The target was a putative pre-16S rRNA nuclease from Rhodoluna: MRSGRRLSVDVGKVRIGVAASDFHSILASGLETVARGAELEPSLKRIVELVDEIEPIEIYVGLPISMSGNNSASTQDAIQFAKQLSVLVAPEIRFIDERMTSITAANALKTSGRDSKSGRKIIDQIAATIILEQAIEQEKSTGEKPGKAIGEVIE

The starting binder was an antibody Fv with a heavy chain (HC) and a light chain (LC): VH: EVQLVQSGAEVKKPGASVKVSCKASGYTDDELNFHWVRQAPGQGLEWIGGIRPRRGTAKYRQKFQGRVTMTADTSTSTVYMELSSLRSEDTAVYYCARQELLKIGENITVALAVWGQGTLVTVSS VL: DVQVTQSPSSLSASVGDRVTITCRSSQSLESLDYYITFSWYLHKPGKAPQLLIYETSNRFSGVPDRFSGSGSGTDFTLTISSLQPEDFATYYCMQSSYLSGTFGQGTKVEIK

Predicted complex (target, then binder):
Amino acid sequence: MRSGRRLSVDVGKVRIGVAASDFHSILASGLETVARGAELEPSLKRIVELVDEIEPIEIYVGLPISMSGNNSASTQDAIQFAKQLSVLVAPEIRFIDERMTSITAANALKTSGRDSKSGRKIIDQIAATIILEQAIEQEKSTGEKPGKAIGEVIE
Amino acid sequence: EVQLVQSGAEVKKPGASVKVSCKASGYTDDELNFHWVRQAPGQGLEWIGGIRPRRGTAKYRQKFQGRVTMTADTSTSTVYMELSSLRSEDTAVYYCARQELLKIGENITVALAVWGQGTLVTVSS
Amino acid sequence: DVQVTQSPSSLSASVGDRVTITCRSSQSLESLDYYITFSWYLHKPGKAPQLLIYETSNRFSGVPDRFSGSGSGTDFTLTISSLQPEDFATYYCMQSSYLSGTFGQGTKVEIK
């Protein structure tokens, strides 16, 4: 297990959930929910500021792929966000396949009647935390970098 | 629009150092990276290194590692490149350039869209 | 270090000619751990370099539509569909990522 903080993002249409780990990758926790407007620049700038503050050794982007393997509009959005972020920050960006995560906890919060603005922000950060926890667990079990390299995903 | 204004020409002896400044004027964003590029007489463009002003983080081409230092003063919107242990083959025009955010439809990328006027550095005995 | 090989080194052409310049990267953009962008620059004596094409095929603001870029993998091309008198210059491709860059060696386009 490499030493160094990790950062993950869950790219949504309206918001981006962000989570970070401690230096020893023992704990992953929600860090921030970043608002996303029609233009990408303000949300990219905020993520870059978080990267500067956290100084992660690697960044994980959740990749929403259908179970049939088809790319969706959400899949393409996550890929484009990662490409644009990658030219603005130093750490390598890797993709975590969301089919391998437990998104059920985030959905359970939604069905429990937490449809307020604060509840939606928590759900986004929980999704980012789940992505990060899976990345950390993959590295622990394999001894290798988790997920897929950016070149393996983009055309 | 952002304009980059570089310090004036320099004449140096072998073994000396030179420090070239690049001041950004107009609208500035200290999250955008600066790059230094040179052209020696009869040669092509050669990338030297780059700096992110907000963090002071710099990366150098390996050829220059140990001889070049790039710094930034965000309060004056100025970046610097210092090259030490000068040799005659370091005689060149030195350019600074800044990355700009550029659109591709609904998406963005970066490229070196804004350039300084260049600074001639002459190294001679 | 990444190598970028540009060809030809020079060419002579007449006004109205179609000009094609190519660059080849030593590394495929698709296989990299980092996203790499590819751009084209024009450089005239006594002037700063000027951005022409960014992200392989996008013209920078003010660049005439006679300039076009294309490419994928390791191979990239700049095309000038009908050369004009102001287009006689040296052209450079550049491969870059976060705080990094590599220029091709340049192509000098001269009047025949």

The site was largely helical. One target helix presented the charged residues E41, K45, E49 and D52. Another presented Q80, K83 and Q84, then led into a hydrophobic stretch from V87 to A90. Target E92 and the C-terminal segment around I154 faced the light chain. Residues are numbered sequentially along each chain, without an antibody numbering scheme, and binder residues carry the prefix HC or LC.

Nothing was measured in a lab: every structure and every effect was a computed prediction. Each step made a mutation in the incumbent, the best design up to that point.

Step 1 was LC Y35L, in CDR-L1, and relative to the starting design it was predicted to strongly disfavor complex formation. The tyrosine had rested against target K83 and I154. With leucine, the binder could not be placed reliably on the target, so there were no new contacts to read. Leucine is hydrophobic but lacks the reach, flat ring and hydroxyl of tyrosine, which suggested that hydrophobicity alone was insufficient here. The starting design remained the incumbent.

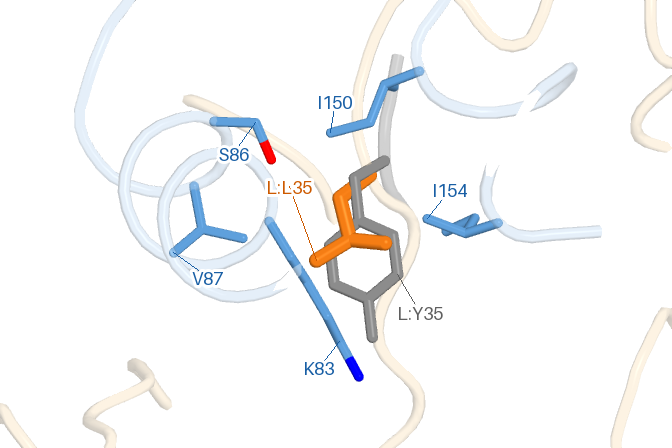
LC Y35L is shown with the old side chain in gray, the new one in orange, and target K83, S86, V87, I150 and I154 in blue. Only one of the repeated predictions is pictured each time, with dashes for its possible hydrogen bonds; the text goes by what most predictions agree on, which may be fewer bonds.

In step 2, the LC L32S variant was compared with the incumbent, and its predicted binding was better. This CDR-L1 leucine had made a backbone-to-backbone hydrogen bond with target G151, whereas serine only grazed A149 and G151. Next door, LC D33 gained a salt bridge with target K145. The leucine side chain had made no evident contribution, and a small polar residue may have let the loop settle more favorably. The mutation was carried forward.

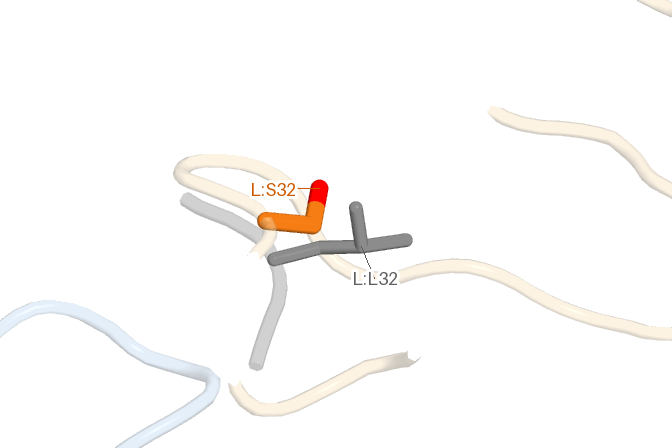
LC L32S is shown with no target residue near enough to be drawn.

Step 3 substituted HC N107K in CDR-H3, and in the prediction it underperformed the incumbent by a wide margin. The asparagine had lain against target Q80 and Q84 and hydrogen-bonded to both. The lysine variant gave no dependable model of the complex. An amide can both donate and accept hydrogen bonds with glutamine, while lysine is longer, charged and only a donor, which may have made it a poor fit. It was discarded.

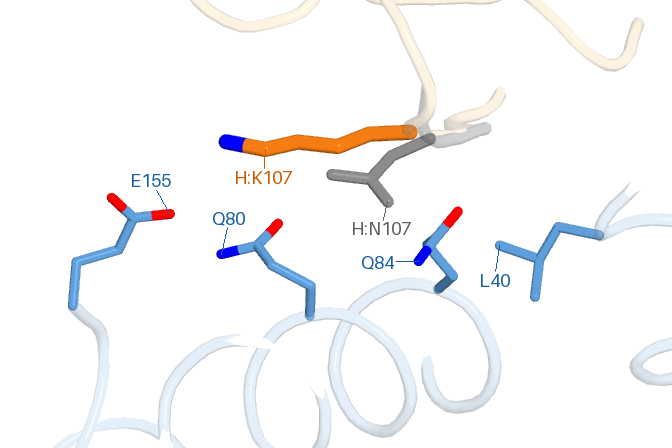
HC N107K is shown with target L40, Q80, Q84 and E155.

Relative to the incumbent, HC N107D in step 4 was predicted to disfavor complex formation. Aspartate still touched target Q80, kept a hydrogen bond to Q84 and added a salt bridge with K83. However, the hydrogen bond to Q80 disappeared, as did a backbone hydrogen bond between HC I108 and target Q84. Since both charges had now fared poorly, the position seemed to prefer a neutral polar group, even with a salt bridge on offer. Asparagine stayed.

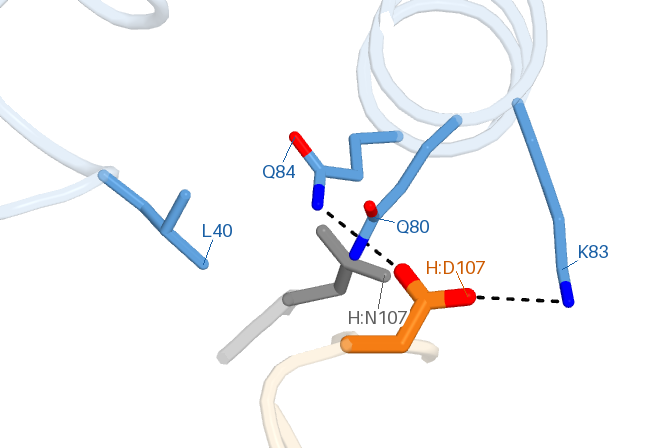
HC N107D is shown with target L40, Q80, K83 and Q84.

Step 5 set the CDR-H1 variant HC E31F against the incumbent, and its modelled binding was judged better. The glutamate had sat close to two other acids, target E49 and D52. Phenylalanine instead lay against target K45, and HC R52 gained a hydrogen bond to the backbone of target L88. Relief of repulsion and packing along the lysine's hydrocarbon stem were both plausible causes, though one mutation could not separate them. This variant became the incumbent.

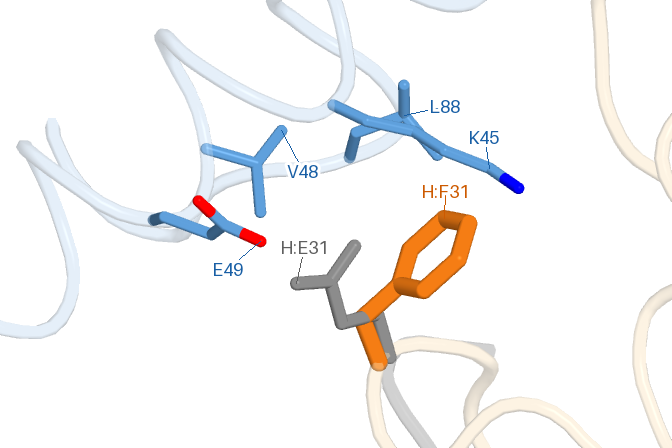
HC E31F is shown with target K45, V48, E49 and L88.

Step 6 substituted LC D33Y in CDR-L1, and the variant roughly matched the incumbent in predicted binding. The aspartate had pressed against target E92 despite their shared charge. Tyrosine removed that repulsion and contacted both E92 and A149, while LC Y35 gained a backbone hydrogen bond with target S86. The contacts looked more favorable and did not explain the lack of gain. The mutation was not kept.

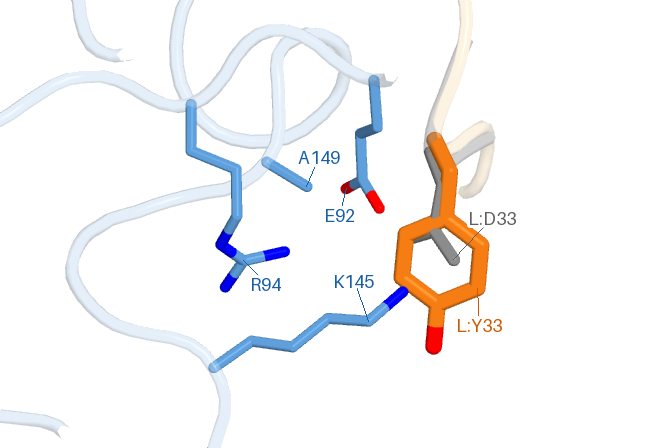
LC D33Y is shown with target E92, R94, K145 and A149.

In step 7, LC Y35D was predicted to strongly disfavor complex formation relative to the incumbent. The tyrosine had been nestled against target K83, I150 and I154, and with aspartate no trustworthy arrangement of the complex emerged. Although an acid could in principle pair with the lysine, a short, charged side chain was probably a poor cover for two isoleucines. Tyrosine was retained.

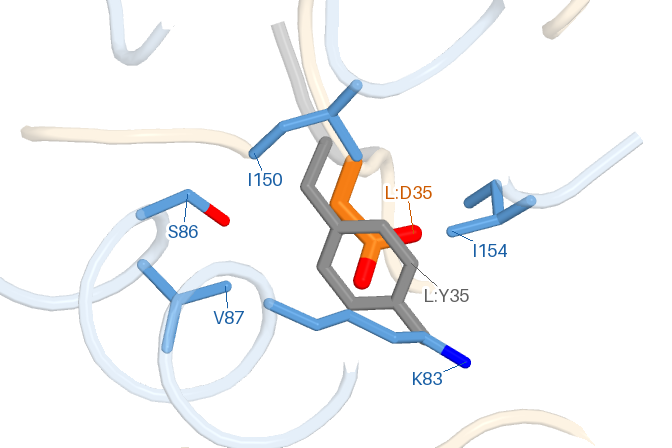
LC Y35D is shown with target K83, S86, V87, I150 and I154.

The LC Y98D variant of step 8 was weighed against the incumbent, and its computed binding was far worse. This CDR-L3 tyrosine had covered target L88, V89 and A90. Aspartate still met V89 and A90 and hydrogen-bonded to the A90 backbone, but no longer reached L88. Elsewhere, HC I108 shifted its packing from target E41 to Q84, and LC S32 lost a backbone hydrogen bond with target G151. The new bond apparently could not repay the cost of trading a ring for a charge on a hydrophobic surface, and the variant was dropped.

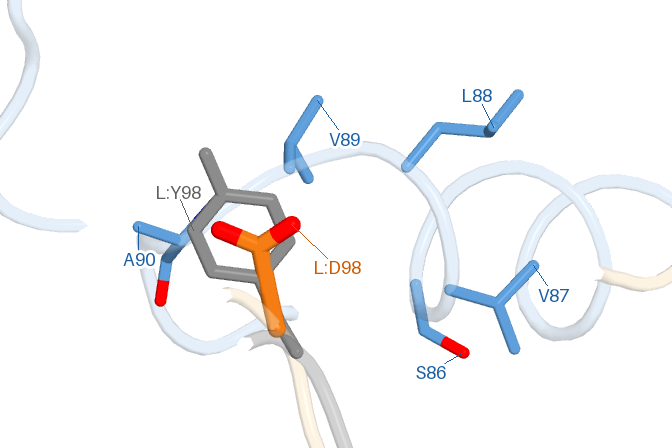
LC Y98D is shown with target S86, V87, L88, V89 and A90.

Step 9 substituted LC Y35K, which was predicted to underperform the incumbent. Lysine leaned on target V87 in place of the tyrosine's contacts with K83, I150 and I154, and LC D33 lost its packing against target E92. The setback was smaller than with leucine or aspartate, perhaps because a long, flexible chain could salvage some packing while keeping its charge exposed. Still, none of these replacements reproduced what the aromatic residue did, and the incumbent stood.

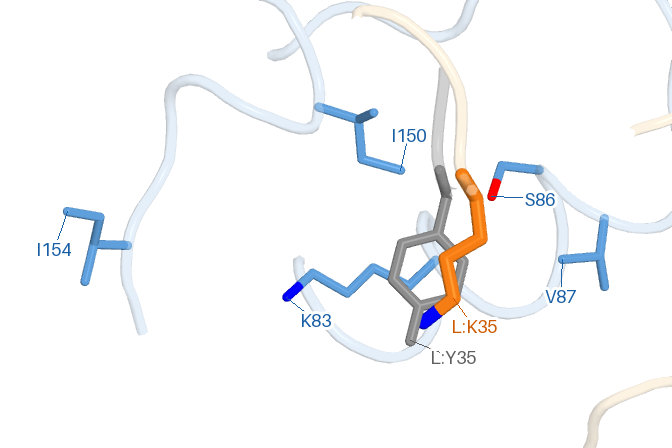
LC Y35K is shown with target K83, S86, V87, I150 and I154.

Relative to the incumbent, HC N107H in step 10 was predicted to leave complex formation essentially unaffected. Histidine sat against target Q80 and Q84 without the asparagine's hydrogen bonds to them. Those particular bonds therefore seemed dispensable. Taken with lysine and aspartate, the result suggested that a compact, polar and largely uncharged side chain was what mattered. Asparagine was kept.

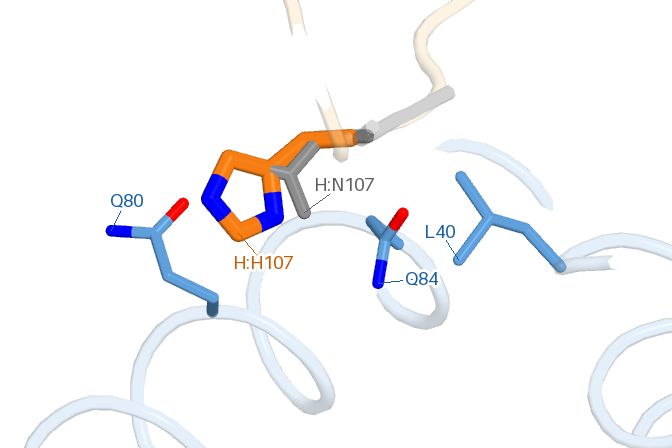
HC N107H is shown with target L40, Q80 and Q84.

In step 11, the CDR-L1 variant LC T37L was compared with the incumbent, and its predicted binding was better. Threonine had only brushed target V87, whereas leucine packed against it. LC Y35 also gained a backbone hydrogen bond with target S86, although HC N107 lost its bond to target Q84. The longer nonpolar side chain probably filled space beside the valine and extended the hydrophobic contact. The mutation joined LC L32S and HC E31F in the incumbent.

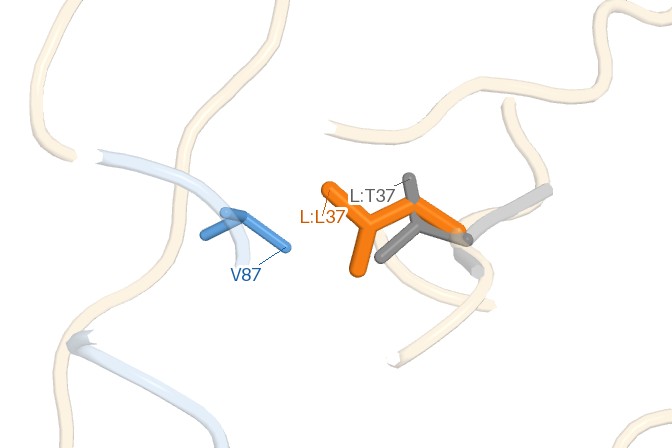
LC T37L is shown with target V87.

Step 12 substituted LC D33R, and its computed standing was about level with the incumbent. Arginine turned the like-charge contact with target E92 into a salt bridge, but brought its own charge close to target K145. HC R54 also gained a salt bridge with target D52. With both an acid and a base nearby, reversing the charge may simply have exchanged one repulsion for another, though the similar result with tyrosine pointed to a generally tolerant position. Aspartate remained.

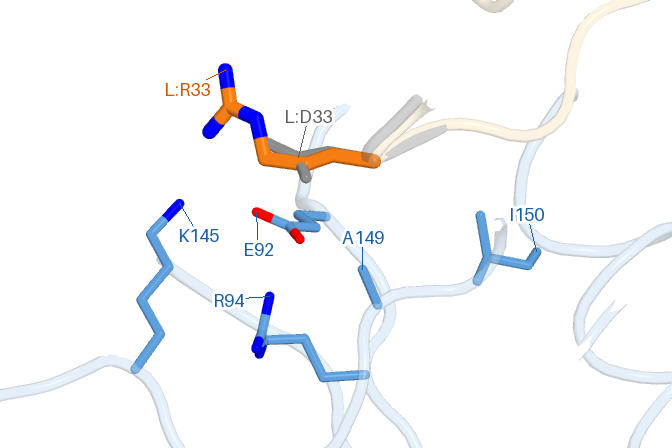
LC D33R is shown with target E92, R94, K145, A149 and I150.

In step 13, HC R55Y in CDR-H2 seemed, by prediction, to leave complex formation much as it was in the incumbent. The arginine had contacted target D52 and E55 and formed a salt bridge with the latter. Tyrosine kept only the D52 contact, and HC D29 no longer sat close to the like-charged target E41. The salt bridge apparently contributed little, as is common when water competes for both charges. The incumbent was unchanged.

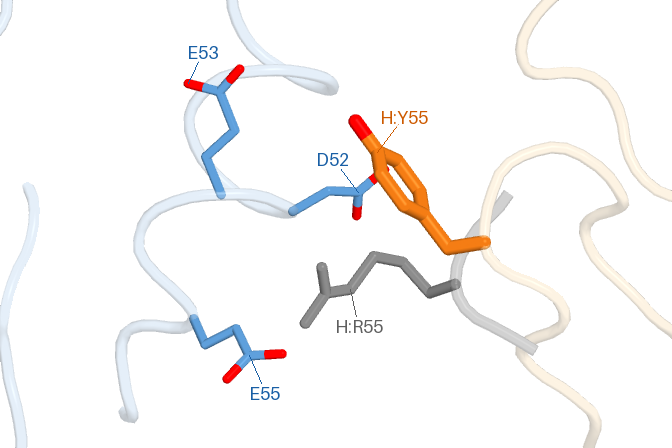
HC R55Y is shown with target D52, E53 and E55.

The HC R54K variant of step 14 was assessed against the incumbent, and its modelled binding was judged about equivalent. This CDR-H2 arginine had formed a salt bridge with target E49, while lysine made only glancing contact with target D52. Either the pairing mattered little, or a positive charge near this acidic surface sufficed. The mutation was not adopted.

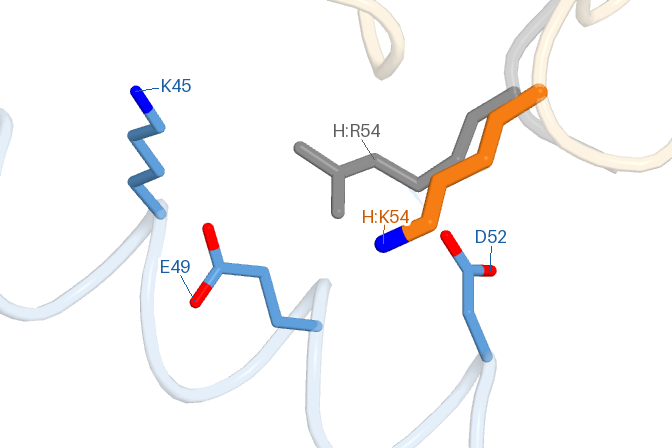
HC R54K is shown with target K45, E49 and D52.

Step 15 substituted LC E30L in CDR-L1, and it was predicted to roughly match the incumbent. The glutamate had skimmed target G151, E152 and E155. Leucine settled against E155, and the close approach of HC D29 to target E41 disappeared. Packing on the target's terminal residue, which was likely to be mobile, may have been worth little. Glutamate stayed.

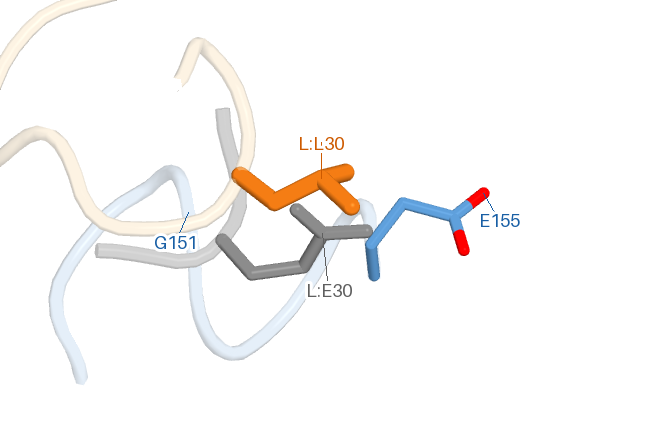
LC E30L is shown with target G151 and E155.

Relative to the incumbent, HC R55I in step 16 was expected to leave complex formation largely unaffected. Isoleucine preserved the contact with target D52 but gave up the packing and salt bridge with E55. Neighboring HC R54 gained a salt bridge with target D52, which might have compensated, although tyrosine had been tolerated without that help. Arginine was retained.

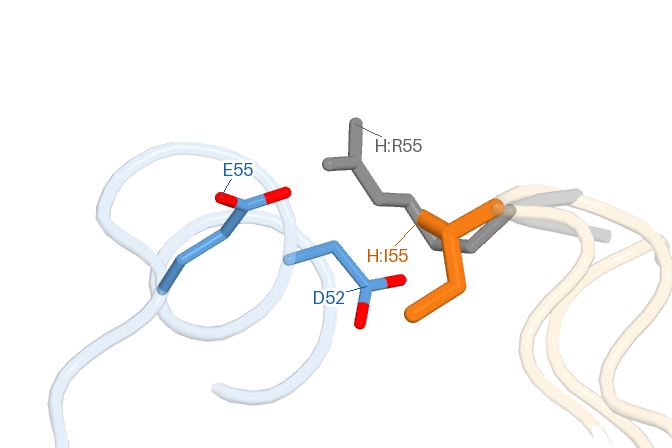
HC R55I is shown with target D52 and E55.

In step 17, the HC R55N variant was set against the incumbent, and its predicted binding was about the same. Asparagine lost the contacts with target E55 and scarcely reached D52, while HC R54 came against D52 and formed a salt bridge with it. Aromatic, branched and small polar residues had all stood in for this arginine, so the position appeared to carry little of the interface. The incumbent held.

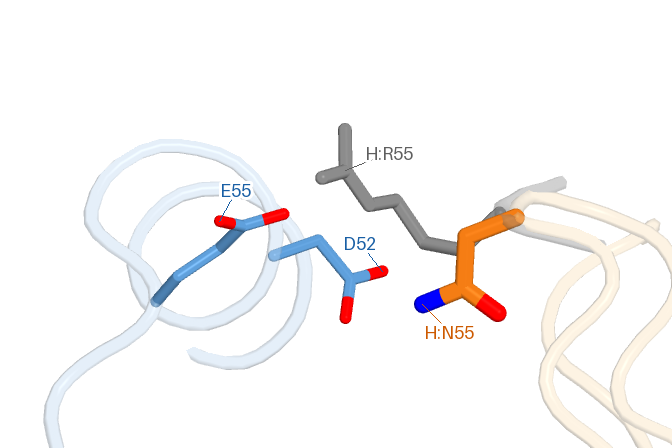
HC R55N is shown with target D52 and E55.

The best design overall combined HC E31F, LC L32S and LC T37L. Its interface was modelled with confidence, and its predicted binding was far better than that of the start. Its sequence was: VH: EVQLVQSGAEVKKPGASVKVSCKASGYTDDFLNFHWVRQAPGQGLEWIGGIRPRRGTAKYRQKFQGRVTMTADTSTSTVYMELSSLRSEDTAVYYCARQELLKIGENITVALAVWGQGTLVTVSS VL: DVQVTQSPSSLSASVGDRVTITCRSSQSLESSDYYILFSWYLHKPGKAPQLLIYETSNRFSGVPDRFSGSGSGTDFTLTISSLQPEDFATYYCMQSSYLSGTFGQGTKVEIK

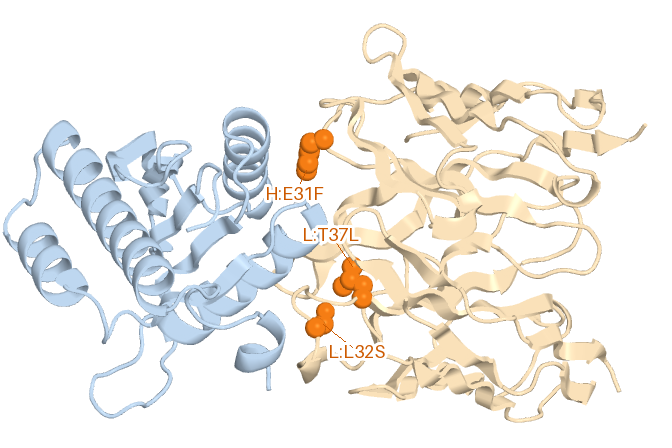
The whole final complex is shown with the target in pale blue, the binder in pale orange and the side chains that differ from the start as orange spheres.

Above all, the predictions favored a binder that covered the target's hydrophobic surfaces with large side chains. They favored tyrosine at LC 35, against target K83, V87 and I154, and tyrosine at LC 98, across target V87 to A90, with leucine at LC 37 adding to the cover of V87. At HC 31 they preferred phenylalanine, which in the final model touched target K45, V48 and L88. They also preferred a small serine to leucine at LC 32, where the backbone met target G151, and a neutral polar residue, asparagine or histidine, at HC 107 beside target Q80 and Q84.

The choices to avoid, by the same predictions, were leucine or a charged residue at LC 35, aspartate at LC 98, either charge at HC 107, and an acid at HC 31 facing target E49 and D52. HC 54, HC 55, LC 30 and LC 33 tolerated every replacement tried, and making or breaking salt bridges among them changed little. For this target, well-placed aromatic and nonpolar packing appeared to count for more than additional charge pairs.